User: The target is the addiction module toxin RelE from Mycobacteriaceae.

Target sequence: MTSQRRIIFEGEALTLYAVETKECVCEVEEWLDGLDDIAFAGFEARFAHLCTIGHLRATGQWRFLDEAVFEIKVHAGPGYRLYMLRDGKDFTATHGRKRPDDSKVKREIKKAVKIFGQHKRGEL

Starting nanobody, numbered sequentially along the chain: QVQLQESGGGLVQPGGSLRLSCAASGDVSSIEFMGWYRQSPGKQRELVATINTNGYTYHVYSVKGRFTISRENAKNAWYLQMNSLKPEDTGVYYCHANLEDGRDSWGQGTQVTVSS

Predicted complex (target, then binder):
Amino acid sequence: MTSQRRIIFEGEALTLYAVETKECVCEVEEWLDGLDDIAFAGFEARFAHLCTIGHLRATGQWRFLDEAVFEIKVHAGPGYRLYMLRDGKDFTATHGRKRPDDSKVKREIKKAVKIFGQHKRGEL
Amino acid sequence: QVQLQESGGGLVQPGGSLRLSCAASGDVSSIEFMGWYRQSPGKQRELVATINTNGYTYHVYSVKGRFTISRENAKNAWYLQMNSLKPEDTGVYYCHANLEDGRDSWGQGTQVTVSS
């Protein structure tokens, strides 16, 4: 009840979660469901590989940003990014969006840290 | 750039089997992992199975024990053996490759229809 997370993908190496609000809303899952089929499938492929193996090999698939924040990258259409934090052996996703300009990446890091902090404090 | 071509789809009765093949050409050394997806009308393309270059596989729950993804190491090909087919398996099946630059490559799809 107080740990408000939804399983996005569960594999042998780790689980990818996404934050939930106290109203049981998972904005990450809703965002993923709103993607076109190619972009959605691109994320699903990355989730399967990440959760089964424990990492993605290429920087075109994901990267570490700062403050424990990672991004998973999908290049379909305008390009998409899913932001997540390492959470023990697992990851917890905070939000997704279309690819930002490079100048806005710091804002996405701050947003991810804020959402994750709110999640840890039970404040979503 | 990588081009993918599926083959092996068709009409089959429930309980039957099909084997899908995917042939890759172009910059095939750039492939990091590959897989099969399927799409029913009005739904998003959904994962069926994946395999990486080390041979580690993943199968979604709904096909586990019935479908097997495999790769032929000496060729630029991978396969989906589909056994005990059900009407729910009907759809267009796409092969997929994820490349080292992060891009995805998709085939044009092959129809699988499971109907009596």

Advisor: All structures and binding outcomes here are computational predictions, and none has been measured.

User: What does the first step, Y56F in the binder's CDR2, do?

Advisor: It ranks about the same as the starting design, which stays in place. Both rings rest against the target's I53, so the tyrosine hydroxyl seems to add little.

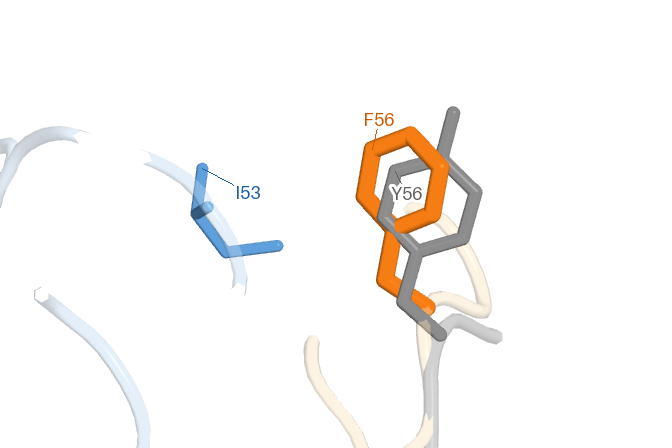
Y56F beside target I53, with the old side chain gray, the new one orange and target residues blue. The close-ups each come from a single predicted structure, whose polar contacts are dashed; a bond that most other predictions lack is treated as absent in the text.

User: What about E32D+N52A, in CDR1 and CDR2?

Advisor: The pair ranks better and becomes the best design so far. D32 keeps the salt bridge to target R57, lies against that residue and adds a hydrogen bond to target Q61. Position 52 trades contact with the target's H49 for I53, while binder Y37 loses its hydrogen bond to the backbone of target A41. This step alone cannot divide the credit between the mutations.

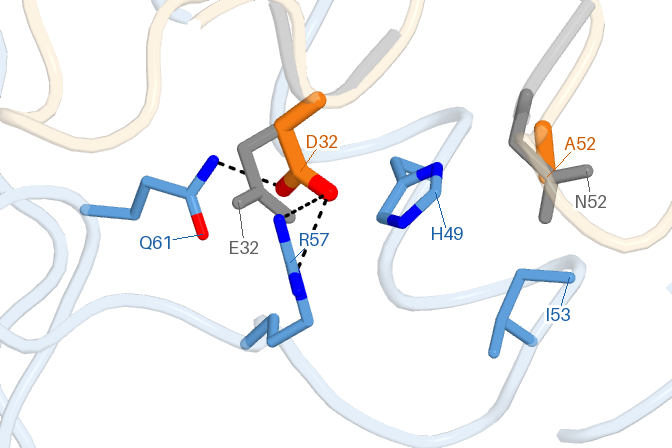
E32D+N52A with target H49, I53, R57 and Q61.

User: How does N98D in CDR3 fare?

Advisor: It ranks worse, so N98 stays. The asparagine hydrogen bonds to target Q61, whereas the aspartate forms a salt bridge with target R46 instead. Binder D104 already pairs with R46 in the starting design, so another acid may be poor compensation for the lost bond.

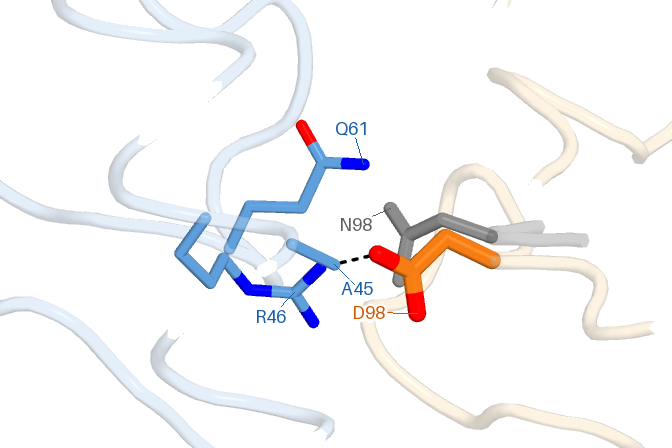
N98D with target A45, R46 and Q61.

User: And reversing a charge with D32R?

Advisor: That ranks far worse and is dropped. The arginine still touches target R57, but the salt bridge and the hydrogen bond to Q61 are gone. Two positive charges now sit close together, and their repulsion probably outweighs a new contact between binder Y56 and target T52.

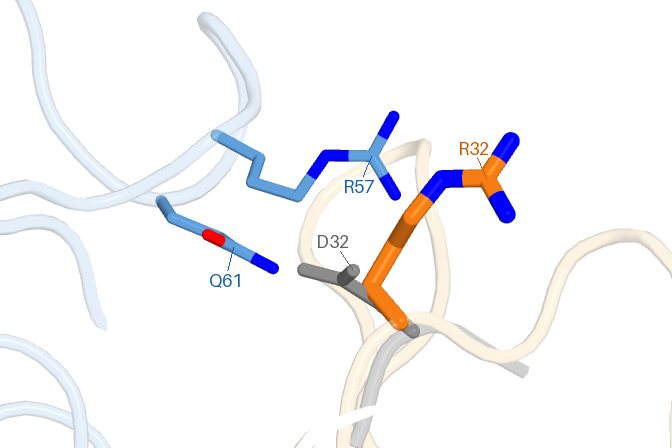
D32R with target R57 and Q61.

User: What happens with Y56K?

Advisor: The design ranks better, and K56 joins the best design so far. Lysine keeps the contact with target I53 and adds a salt bridge to target E12. Its hydrocarbon stem can apparently stand in for the ring while its charged tip reaches a new partner.

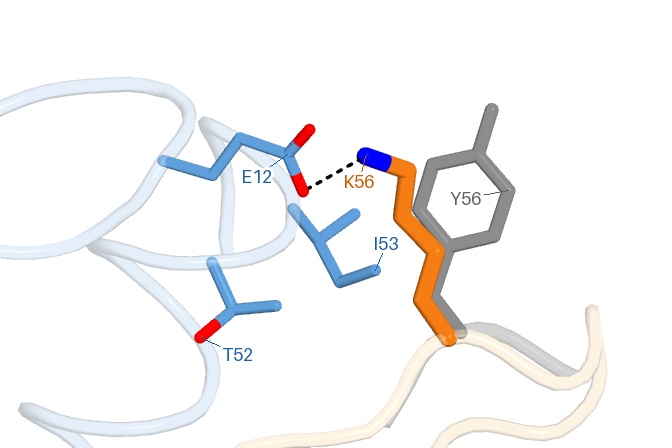
Y56K with target E12, T52 and I53.

User: Next is Y58P+G102S, in CDR2 and CDR3.

Advisor: Together they rank far worse, and neither is kept. Proline gives up the tyrosine's contact with target F9 and touches T52 instead. Serine retains the backbone hydrogen bond to target R46 and adds bonds to the backbone of G60 and Q61. Elsewhere, binder K56 leaves target I53, and binder R45 shifts from target A41 to D37 and I38. Proline may distort CDR2, but either mutation could be responsible.

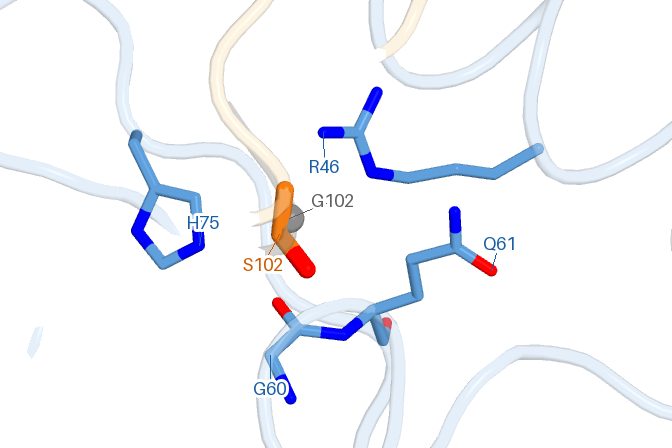
G102S with target R46, G60, Q61 and H75.

User: What does D32H do?

Advisor: It ranks worse, leaving D32 in place. Histidine touches target R57 and hydrogen bonds to both it and Q61, but forms no salt bridge. Binder Q44 also loses a hydrogen bond to the backbone of target D37. Hydrogen bonding at position 32 seems an incomplete substitute for negative charge.

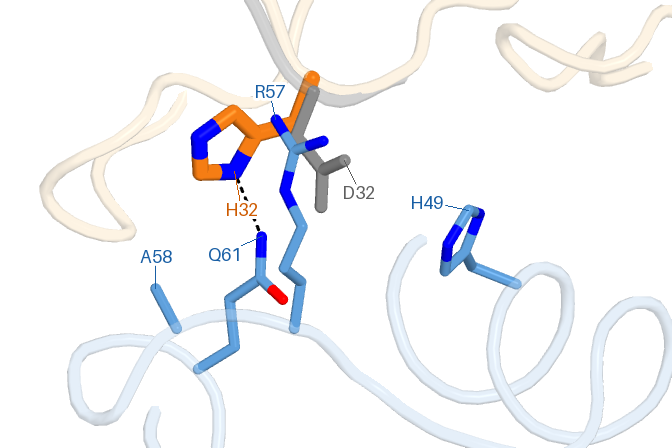
D32H with target H49, R57, A58 and Q61.

User: How about T57Q+G102Q, again in CDR2 and CDR3?

Advisor: This combination ranks worse and is set aside. Binder position 57 only grazes target T52 with either side chain. Q102 loses the glycine's backbone hydrogen bond to target R46 and just brushes H75, while binder R103 settles against H75 and bonds to its backbone. The lost R46 bond is a plausible cost, though neither mutation is tested alone.

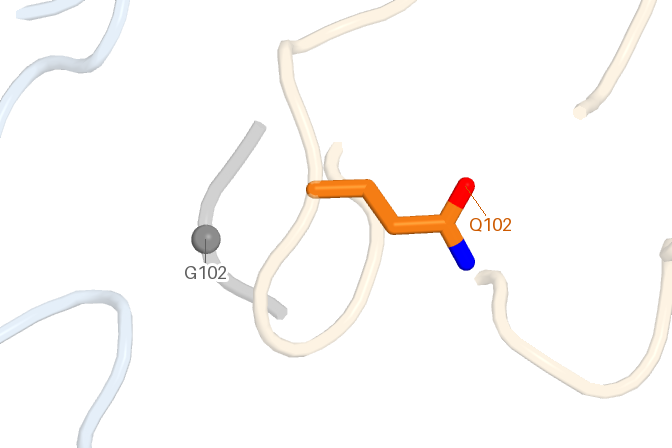
G102Q, with the old binder laid onto the new pose and no target residue close enough to draw.

User: What comes of F33H in CDR1?

Advisor: The design ranks far worse, so F33 remains. Phenylalanine lies against the target's A45 and H49. Histidine stays with H49 and even hydrogen bonds to it, but loses A45. This helical patch seems to prefer a hydrophobic ring to a smaller, polar one.

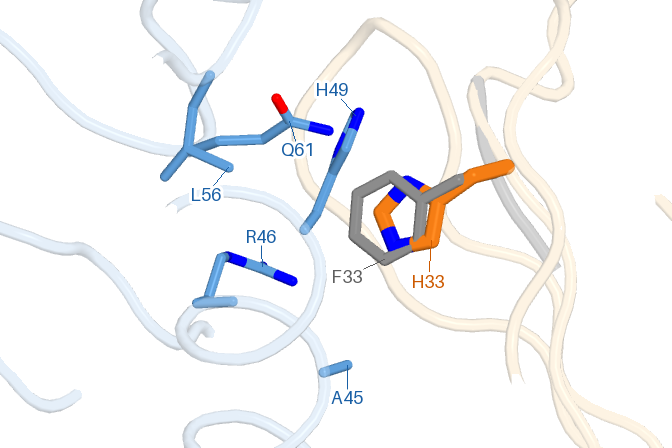
F33H with target A45, R46, H49, L56 and Q61.

User: And R103Q in CDR3?

Advisor: The ranking is essentially unchanged, and R103 stays. Arginine only skims target H75, while glutamine sits more closely against it. Neither the positive charge nor the closer contact appears to matter much here.

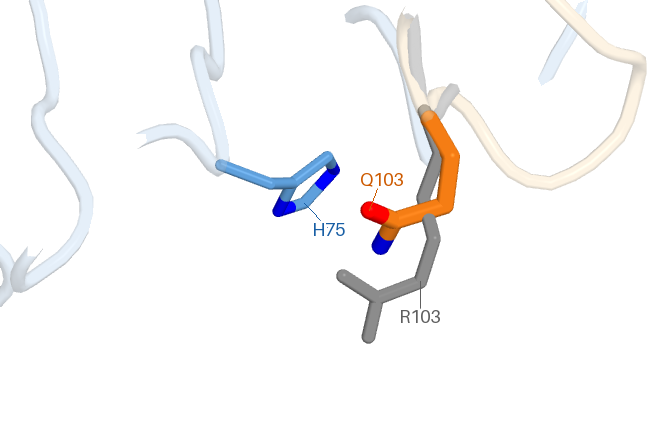
R103Q with target H75.

User: What about L99Q+D101T in the same loop?

Advisor: The pair ranks about level with the best design so far and is not adopted. Before and after, position 99 hardly reaches target Q61, and position 101 hardly reaches G60 and H75. Sitting at the fringe probably explains their tolerance.

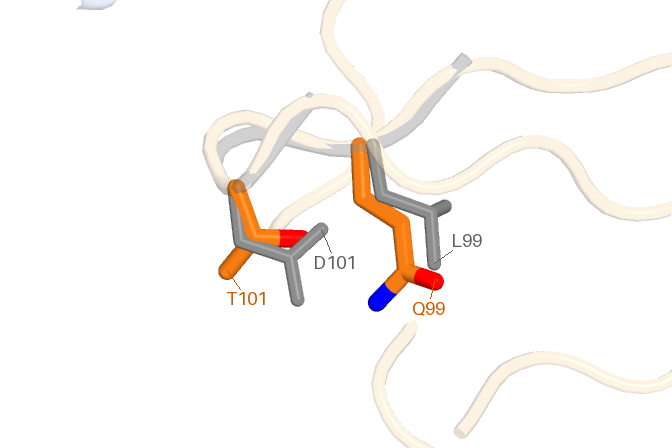
L99Q+D101T, with no target residue close enough to draw.

User: How does D32W fare?

Advisor: It ranks far worse and is discarded. Tryptophan leans on target R57 but has neither the salt bridge nor the hydrogen bond to Q61, and binder Q44 loses its bond to the backbone of target D37. A bulky ring seems a poor match for this polar site.

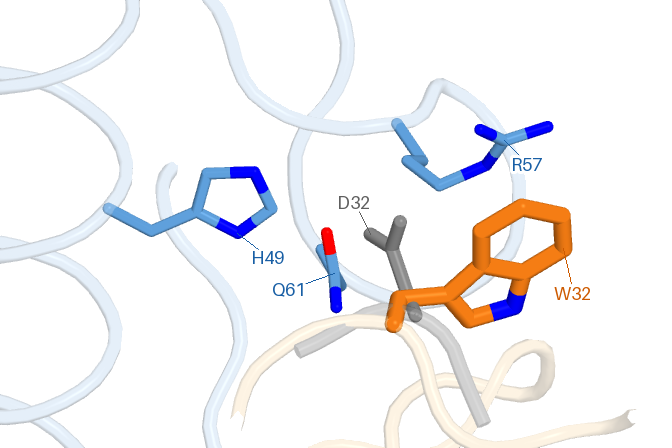
D32W with target H49, R57 and Q61.

User: What if D32E restores the original glutamate?

Advisor: That ranks worse, so aspartate stays. Glutamate keeps the salt bridge with target R57 but loses the snug contact with it and the hydrogen bond to Q61. Because binder A52 is unchanged, this step shows that D32 helps in its own right. The shorter acid seems better placed to reach both partners.

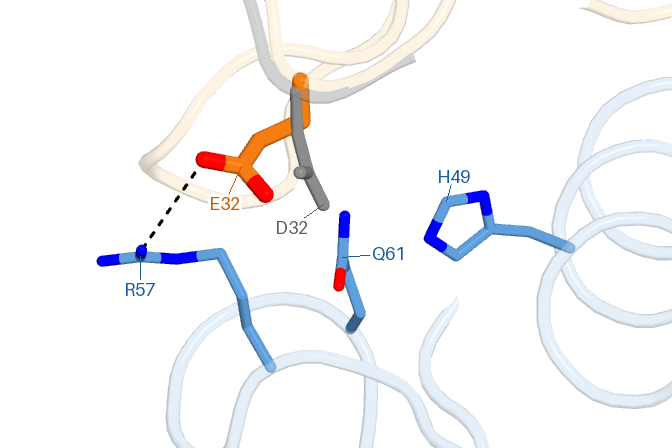
D32E with target H49, R57 and Q61.

User: What does T50L in CDR2 do?

Advisor: It ranks better, giving a new best design so far. Threonine scarcely reaches target A48, whereas leucine nestles against A45 and H49, the patch that binder F33 covers. The larger hydrophobic side chain probably fills spare room there.

Other contacts shift too. The binder's A52 and the backbone of its T53 now engage target H49, and its Y37 regains the bond to the backbone of target A41. Meanwhile, binder Q44 loses bonds to the backbone of target D33 and D37, and binder L47 leaves target F9.

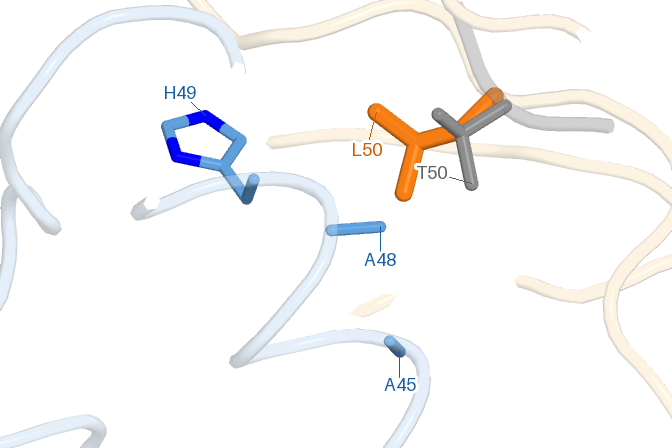
T50L with target A45, A48 and H49.

User: And E100D in CDR3?

Advisor: There is no real change in rank, and E100 is retained. Glutamate makes only glancing contact with the target's R57 and A58, and aspartate only with A58. Neither forms a salt bridge, so the acid's length seems unimportant.

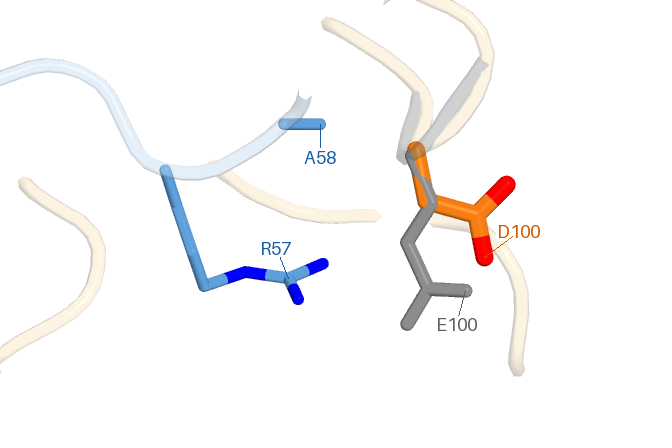
E100D with target R57 and A58.

User: How about K56I?

Advisor: It ranks worse, and lysine stays. Isoleucine keeps the contact with target I53 but cannot pair with E12. Binder L50 also loses target A45, and binder A52 and T53 lose contacts with H49, although L47 returns to target F9. Together with the tyrosine and phenylalanine results, this suggests that lysine's advantage comes from its charge.

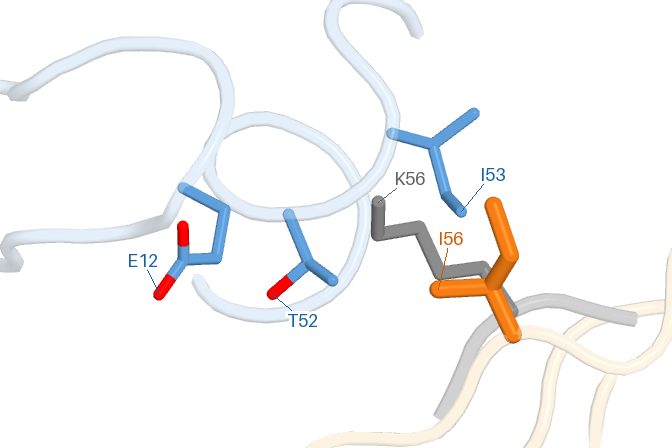
K56I with target E12, T52 and I53.

User: What happens with N54L in CDR2?

Advisor: This one ranks far worse and is not carried forward. Asparagine sits against target I53, while leucine, despite being more hydrophobic, finds no lasting contact with the target. Asparagine may support the shape of the loop, but the contacts alone do not explain so large a drop.

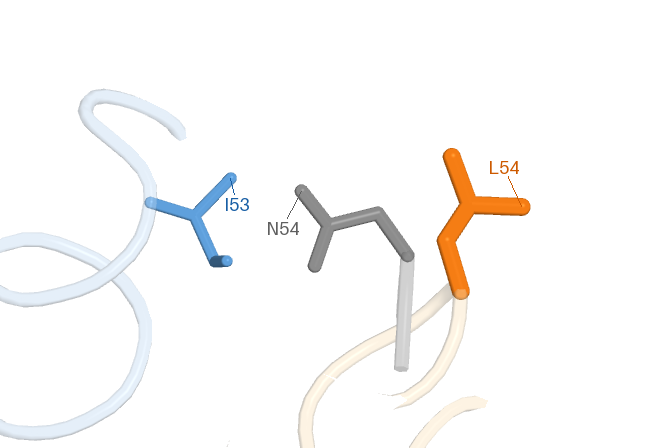
N54L with target I53.

User: And D32M?

Advisor: Methionine ranks worse, so D32 is kept. It lies along target R57 without the salt bridge or the hydrogen bond to Q61. Binder N98 gains closer contact with Q61, which apparently does not make up for those losses.

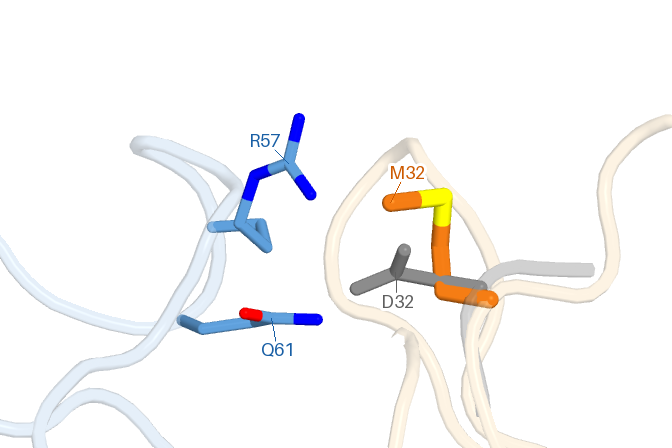
D32M with target R57 and Q61.

User: Which design is best overall?

Advisor: The one carrying E32D+T50L+N52A+Y56K. It ranks far better than the starting design, and its interface is predicted with confidence.

Final sequence: QVQLQESGGGLVQPGGSLRLSCAASGDVSSIDFMGWYRQSPGKQRELVALIATNGKTYHVYSVKGRFTISRENAKNAWYLQMNSLKPEDTGVYYCHANLEDGRDSWGQGTQVTVSS

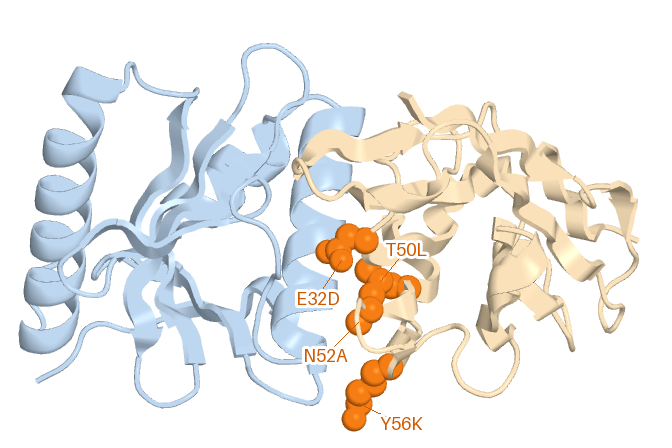
The final complex, with the target pale blue, the binder pale orange and side chains that differ from the start as orange spheres.

User: What does this target want from a binder?

Advisor: The predictions favor a hydrophobic center with well-placed charges around it. Binder F33 and L50 cover the target's A45 and H49, with A52 alongside, touching H49 and I53. Position 32 does best with a short acid that reaches both target R57 and Q61. Position 56 does best with lysine, which lies against target I53 and pairs with E12.

The predictions also favor keeping binder N54 against target I53 and N98 bonded to Q61. Binder Y58, against target F9 and A48, and G102, bonded to R46, look worth keeping, though they are changed only in paired mutations. Binder D104 pairs with target R46, and framework residues Y37, Q39, Q44, L47 and W106 hold the target's stretch from L35 to A45, but no step tests them. Positions 99, 100, 101 and 103 tolerate the changes tried without gaining from them.

The changes to avoid, by these predictions, are a positive, neutral or longer side chain at 32, histidine at 33, leucine at 54, loss of the charge at 56 and an acid at 98. A new hydrogen bond or salt bridge is no assurance of a better rank when it displaces an existing contact.